Target, the bacterial toxin RelG: MPPAYRVVSTSHFARDYRTLIKRNPQVIPLIEAMIEALRQDPYNRTKQHRIKKLKGLKVGEGQWRIALGDYRIRYDIVGREVVLYTCKLRREAYRR

Starting nanobody, numbered sequentially along the chain: EVQLVESGGGLVQAGGSLRLSCVASGIFANLDLMAWYRQPPGNERDWVATILDDLTFYADSVKGRFTVSRDNAKNTLYLQMNSLEPEDTATYYCWDLVNLIWGQGTLVTVSS

Co-folded model of the target and the binder:
């Protein structure tokens, strides 16, 4: 079945996950799992995901965050697209 | 737009070998960061292997049996599968981790 939302990357996100893969390639299935969750349920309407909306941010800055294991993806939702901005370890996820 | 087309699947006896191909096309096609996944019948997709630049990574279940490689001149990613087991039966997909695009899949059936 086709996914409900189109998930797109940014250059910042691509740079982040290349860095994470080089540190620990086991992040690869975790990244895919988070992306698939966002294709289906980026607002977490099923309440099945570790998703929250972050305070004090504008659209374009990654207002939303999904978590799996020690990793966090920051994203925005624009219509039927999910735009991925960062992928970081938990301790690094909220830095500038 | 990037498009990925897998091929090379088929029926093979246990212990046999197959080589899968994934041909990438489109203006942003790039093979620097690509993965193979597989989906057994009735099950979720499982990660198989990833290539990142000159580095390769494998799931434990396929280490020593599968080898990922690429030919940048042909925009083609390969998966060499040796010592195949019935548990390797699945539809195999290539995934472009930069563009977040999946191929259509190619079916591999390993008979006992």
């Amino acid at each position: 079945m086709p996914p409900a939302y189109r998930v797109v990357s940014t250059s910042h996100f691509a740079r982040d996950y290349r860095t994470l893969i080089k540190r620990n390639p086991q992040v690869i299935p975790l990244i895919e799992a988070m992306i698939e969750a966002l294709r289906q349920d980026p607002y977490n309407r099923t309440k099945q995901h570790r998703i929250k909306k972050l305070k004090g941010l504008k659209v374009g800055e990654g207002q939303w965050r999904i978590a799996l294991g020690d990793y966090r993806i920051r994203y925005d939702i624009v219509g039927r697209e999910v735009v991925l901005y960062t992928c970081k370890l938990r301790r690094e996820a909220y830095r500038r | 737009e990037v498009q990925l087309v897998e091929s090379g699947g088929g029926l093979v006896q246990a212990g046999g070998s197959l080589r899968l191909s994934c041909v990438a096309s489109g203006i942003f096609a790039n093979l620097d960061l690509m993965a193979w996944y597989r989906q057994p019948p009735g099950n979720e997709r499982d990660w198989v292997a990833t290539i990142l630049d000159d580095l390769t990574f494998y799931a434990d279940s396929v280490k020593g049996r599968f080898t990922v490689s690429r030919d940048n001149a042909k925009n083609t990613l390969y998966l060499q599968m040796n010592s195949l087991e019935p548990e390797d039966t699945a539809t195999y997909y290539c995934w472009d981790l930069v563009n977040l695009i999946w191929g259509q899949g190619t079916l591999v059936t390993v008979s006992s």

All structures and binding outcomes here come from computed models of the complex, and none is measured.

## Candidate 1: V98T

With V98T, in the binder's CDR3, predicted affinity is higher. Valine only grazes the target's S9, whereas the threonine version makes a backbone hydrogen bond to the target's Y17. The side chains are similar in shape, so the more polar one may simply let the loop settle more favorably. V98T enters the baseline.

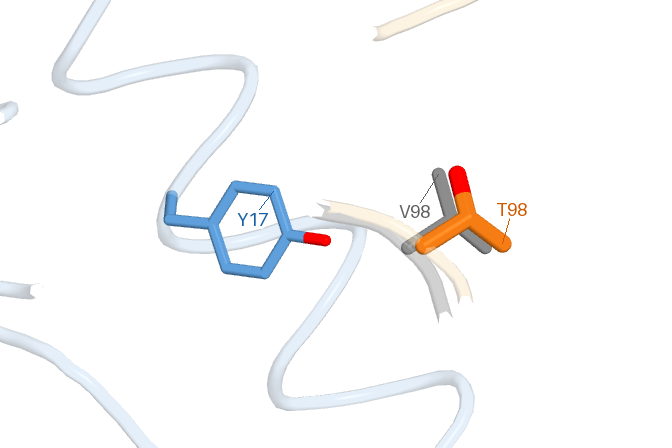
V98T beside target Y17, with the old side chain gray, the new one orange and target residues blue. The close-ups each come from a single predicted structure, whose polar contacts are dashed; only those that persist from model to model count as bonds in the text.

## Candidate 2: L100T

The CDR3 edit L100T is computed to be favorable. Leucine packs against the target's V7, V8, S9 and I35. Threonine keeps V8 and S9 and adds a backbone hydrogen bond to the target's R6, suggesting that this strand suits a small polar neighbor.

The pose also shifts. Binder Y37 gains a hydrogen bond to target E32, but binder L55 and W102 lose packing, and binder E44 and R45 approach like charges. The gain may therefore reflect the whole rearrangement. L100T is carried forward.

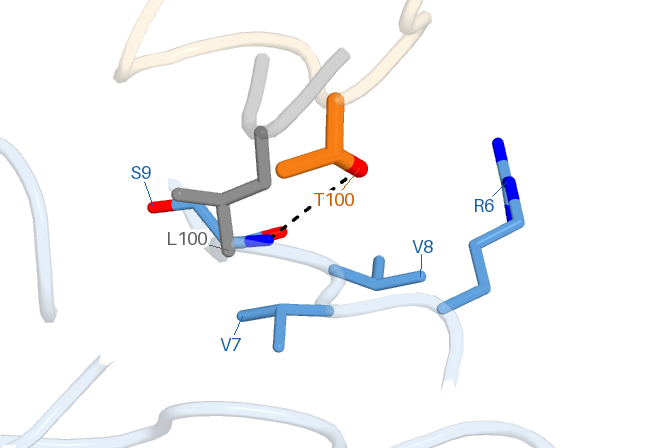
L100T with target R6, V7, V8 and S9, the old binder laid onto the new pose.

## Candidate 3: F57I

F57I, in CDR2, ranks far lower than the baseline. The phenylalanine ring covers a nonpolar patch formed by the target's I21, P25 and I28. Isoleucine loses I21, and new packing by binder W47, L55 and L97 apparently fails to compensate. The baseline keeps F57.

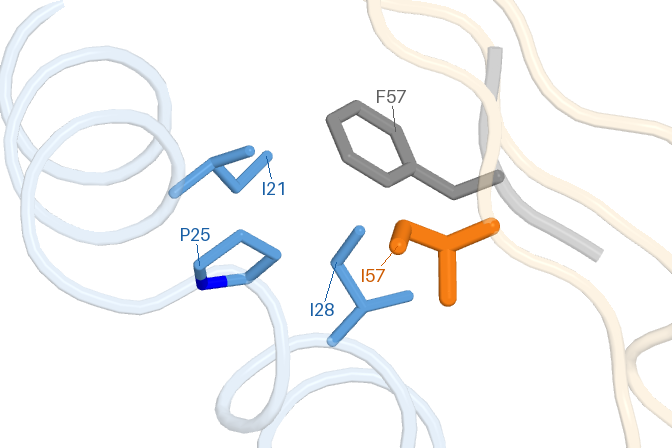
F57I with target I21, P25 and I28.

## Candidate 4: F57V

Placing valine at the same position, F57V, gives a candidate expected to be a weaker binder, and it is set aside. Of the ring's partners, valine reaches only the target's I28. Binder W47 gains target P29, while binder Y37 loses its packing against target E32. Reduced coverage plausibly accounts for both losses at position 57, but the contacts do not explain why valine costs less than isoleucine.

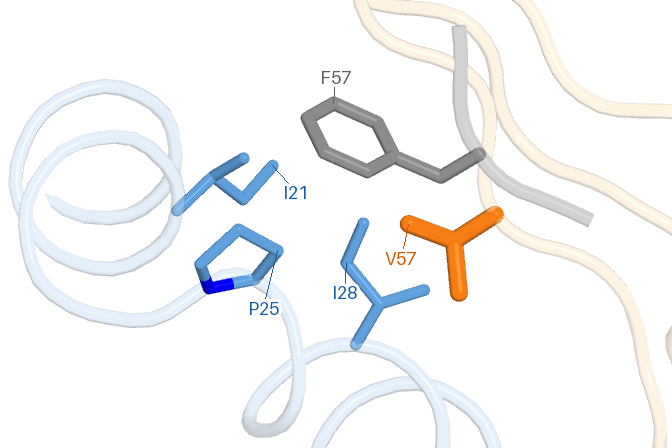
F57V with target I21, P25 and I28.

## Candidate 5: L52Q/T100V

Together, L52Q in CDR2 and T100V in CDR3 are predicted to destabilize the complex greatly. In the baseline, binder L52 lies against the target's R18, I21 and K22, and binder T100 sits along the target's strand. The pair puts an amide into a packing site and removes a hydroxyl beside that strand. No reliable pose emerges, and neither edit can be singled out. Both are dropped.

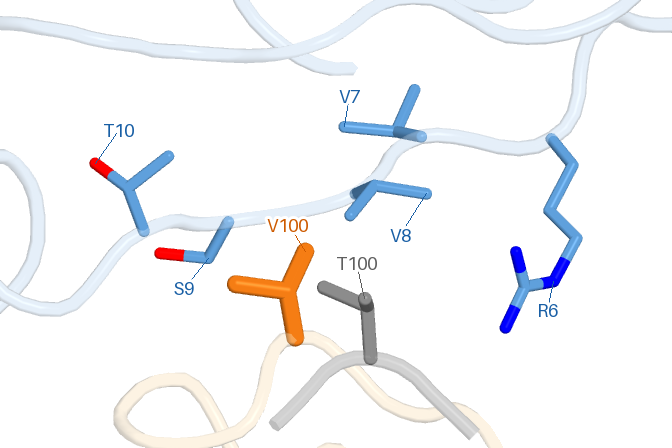
T100V with target R6 through T10, the variant laid onto the earlier design's pose.

## Candidate 6: T98F

Predicted affinity is much lower with T98F in CDR3. Threonine by now only brushes the target's S9 and A14. Phenylalanine packs against A14, and binder W47 picks up target P29. These added contacts do not explain the decline, though a bulky nonpolar ring may be hard to accommodate here. T98 stays.

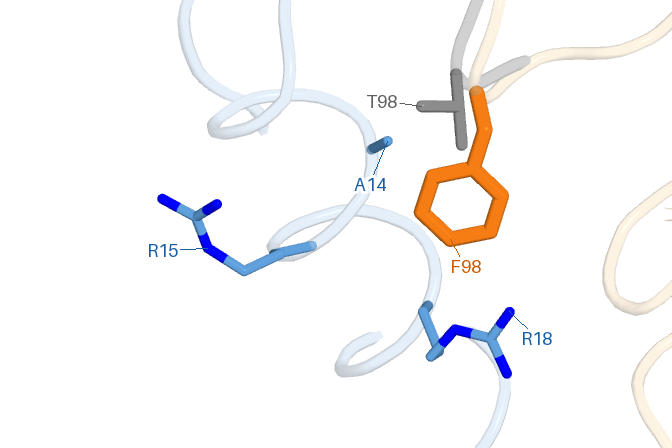
T98F with target A14, R15 and R18.

## Candidate 7: L52V/F57L

The CDR2 pair L52V/F57L is computed to be strongly unfavorable. Valine retains the target's I21 but loses R18 and K22. Leucine at 57 trades the target's I21 and P25 for Q26 and P29, keeping I28. In CDR3, binder W95 loses target V7 and binder L97 loses its backbone hydrogen bond to target S9. Shrinking both side chains probably loosens the fit against the helices, although their separate effects are unknown. The baseline is unchanged.

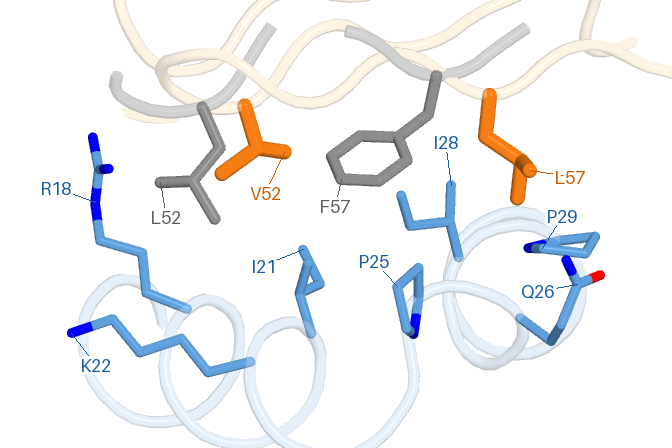
L52V/F57L with target R18, I21, K22, P25, Q26, I28 and P29.

## Candidate 8: L97F

L97F, in CDR3, is expected to make a much weaker binder. Leucine packs against the target's Y17 and makes a backbone hydrogen bond to S9. Phenylalanine keeps Y17 and adds F13 and A14, but the hydrogen bond disappears, and binder W95 loses the target's V7 and I35. This ring seems to gain too little to repay what it disturbs, and the edit is not kept.

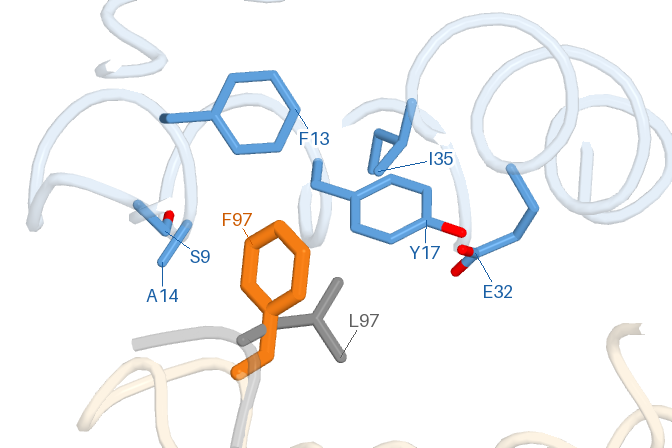
L97F with target S9, F13, A14, Y17, E32 and I35.

## Candidate 9: D53W/I101S

Combining D53W in CDR2 with I101S in CDR3 ranks far lower, so both are discarded. Binder D53 forms salt bridges with the target's R18 and K22, while binder I101 hardly meets the target's R6. The variant has no dependable pose. Replacing a complementary charge with a bulky ring is a plausible cause, but the serine may also contribute.

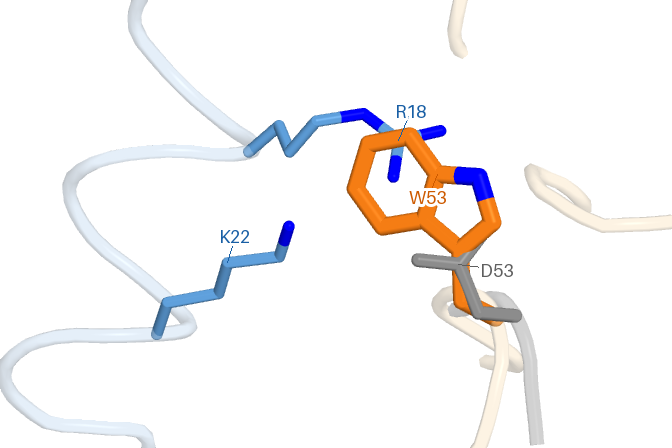
D53W with target R18 and K22, the variant laid onto the earlier design's pose.

## Candidate 10: L33F

With L33F, in CDR1, predicted affinity is essentially unchanged. Leucine lightly touches the target's A14, R18 and I21, and phenylalanine packs against all of them and Y17. The helix face evidently has room for the ring, yet more contact brings no clear computed benefit. The baseline retains L33.

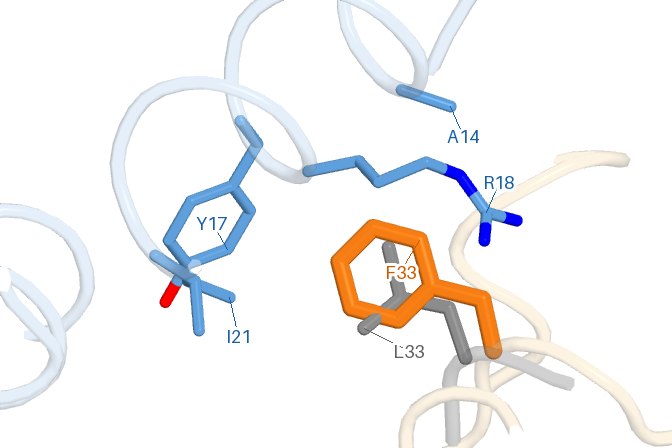
L33F with target A14, Y17, R18 and I21.

## Candidate 11: L52H

The CDR2 edit L52H is predicted to destabilize the complex severely and is left behind. Leucine's packing against the target's R18, I21 and K22 gives way to a model with no trustworthy pose. Arginine and lysine have long nonpolar stems beneath their charged tips. Together with I21, these probably suit leucine better than a flat, polar imidazole.

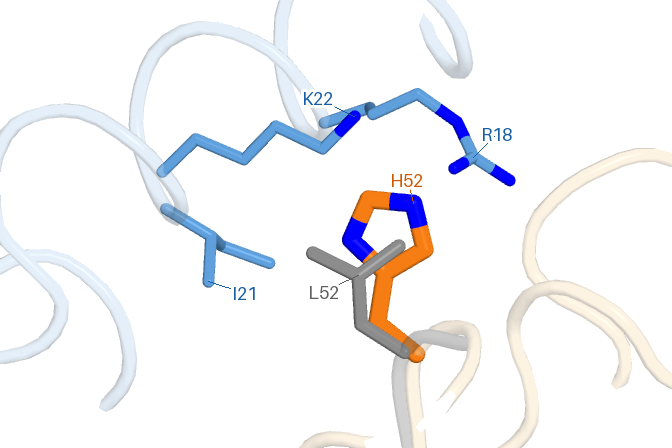
L52H with target R18, I21 and K22, the variant laid onto the earlier design's pose.

## Candidate 12: L52Y/F57Y

Predicted affinity falls sharply with L52Y/F57Y in CDR2. The original residues jointly cover the target's R18, I21, K22, P25 and I28, while the variant cannot be placed with confidence. Added bulk at 52 or a hydroxyl on either nonpolar patch could be responsible. Neither tyrosine is adopted.

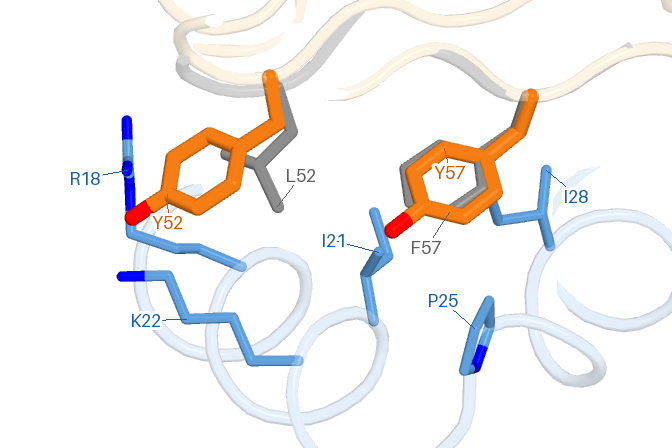
L52Y/F57Y with target R18, I21, K22, P25 and I28, the variant laid onto the earlier design's pose.

## Candidate 13: L33I

L33I, in CDR1, is computed to be highly unfavorable. Isoleucine still grazes the target's A14 and R18 but no longer I21, and the pose shifts. Binder D32 gains a salt bridge to target R18, binder W47 exchanges target E32 for P29, and the like-charge approaches disappear. These changes do not readily explain so large a loss. Branching next to the backbone may fit poorly here, since leucine and phenylalanine both lack it. L33 remains.

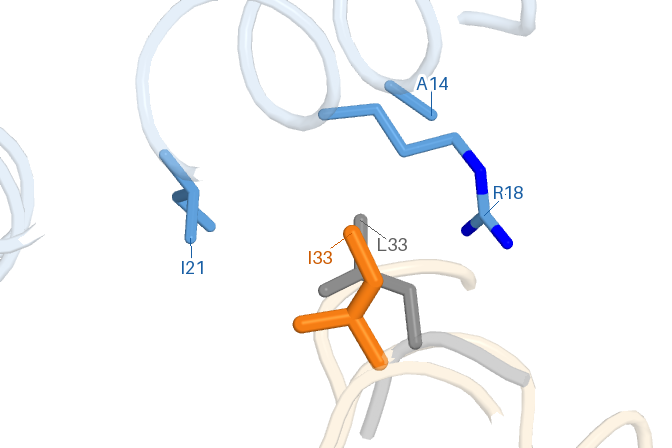
L33I with target A14, R18 and I21.

## Candidate 14: F57V/L97W

Pairing F57V in CDR2 with L97W in CDR3 is expected to give a stronger binder. Valine again holds only the target's I28. Tryptophan gives up leucine's backbone hydrogen bond but packs against the target's S9, F13, Y17, I35 and L84, spanning helices and strand. Binder D32 and T98 now engage target R18 as D53 releases it. Binder L55 gains target P25, W95 loses target V7, and R45 is no longer close to target R39.

F57V alone ranks lower on the same baseline, so the gain traces to L97W in this combination. The larger indole reaches I35 and L84, which phenylalanine does not, and this may be why it repays the lost hydrogen bond. Both edits join the baseline.

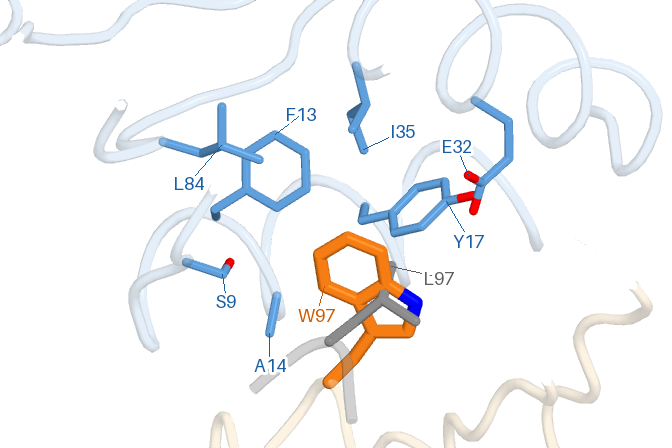
L97W with target S9, F13, A14, Y17, E32, I35 and L84.

## Candidate 15: L33Y

The CDR1 edit L33Y ranks far lower and is not retained. Binder L33 now packs against the target's Y17, whereas the tyrosine variant yields no reliable pose. Because phenylalanine is tolerated, the hydroxyl is a suspect. That comparison uses an earlier baseline, however, and W97, also against Y17, may now leave less room for a ring.

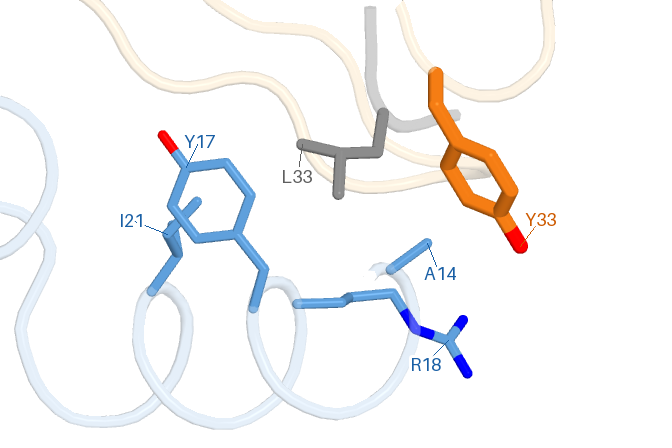
L33Y with target A14, Y17, R18 and I21.

## Candidate 16: T100S

T100S, in CDR3, is predicted to stabilize the complex. Threonine packs against the target's S9 and T10. Serine lets go of T10, keeps S9 and forms a hydrogen bond to the S9 backbone. Removing the methyl group probably frees the hydroxyl to find better geometry. The edit is carried forward.

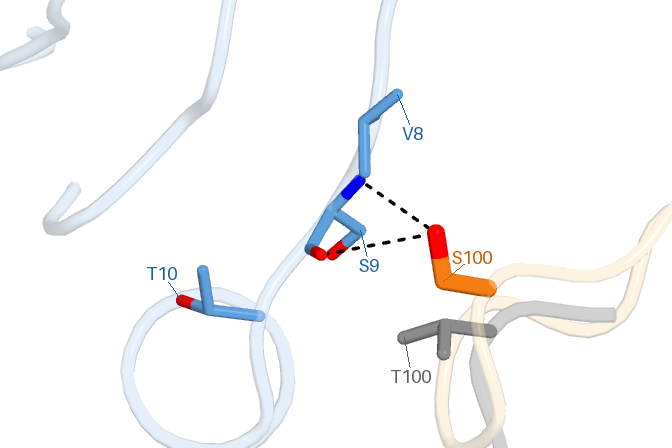
T100S with target V8, S9 and T10.

## Candidate 17: L33V/D53W

With L33V in CDR1 and D53W in CDR2, predicted affinity is far lower. In the baseline, binder L33 rests against target Y17 and binder D53 only skims target K22. The variant's pose is too uncertain to interpret. Valine branches near the backbone as isoleucine does, and tryptophan adds bulk while removing a charge, so either could be at fault. Neither is kept.

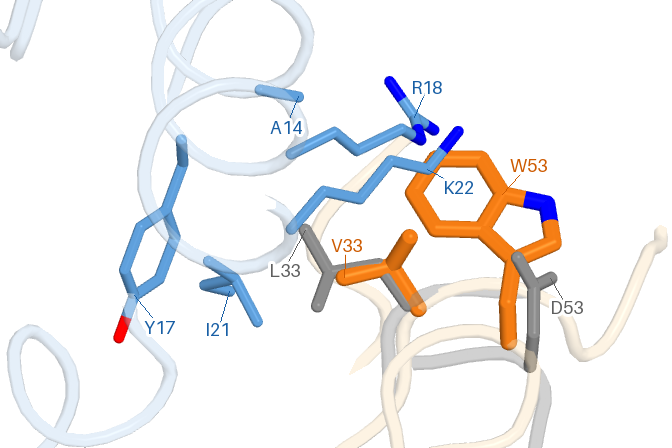
L33V/D53W with target A14, Y17, R18, I21 and K22, the variant laid onto the earlier design's pose.

## What RelG asks of a binder

The best design is candidate 16, which differs from the start by F57V/L97W/V98T/L100S. It ranks far higher than the starting nanobody, and its interface is predicted with confidence.

Final sequence: EVQLVESGGGLVQAGGSLRLSCVASGIFANLDLMAWYRQPPGNERDWVATILDDLTVYADSVKGRFTVSRDNAKNTLYLQMNSLEPEDTATYYCWDWTNSIWGQGTLVTVSS

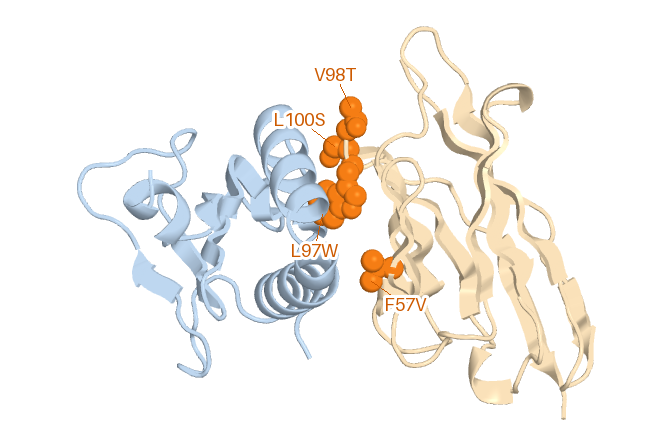
The final complex, with the target pale blue, the binder pale orange and side chains that differ from the start as orange spheres.

In CDR3, the predictions favor tryptophan at 97, reaching across the target's S9, F13, Y17, I35 and L84. Beside it they favor small hydroxyl side chains: T98 bonding to target R18, and S100 to the backbone of target S9.

Along the target's helices, the models favor nonpolar packing. Binder L33 meets Y17, and L52 covers R18, I21 and K22, with every tested candidate that replaces L52 ranking far lower. Binder W47, T50 and V57 gather around target I28, and L55 covers P25. Valine at 57 is supported only alongside W97; otherwise phenylalanine is preferred. Binder D32 supplies a negative charge for target R18, and framework Y37 hydrogen-bonds to target E32.

The predictions argue against phenylalanine at 97 or 98, isoleucine or tyrosine at 33, and histidine at 52. Tryptophan at 53 is also suspect, though it is never tested alone. Extra contact is not enough by itself: the favored side chains appear to match the shape and polarity of the patch they meet.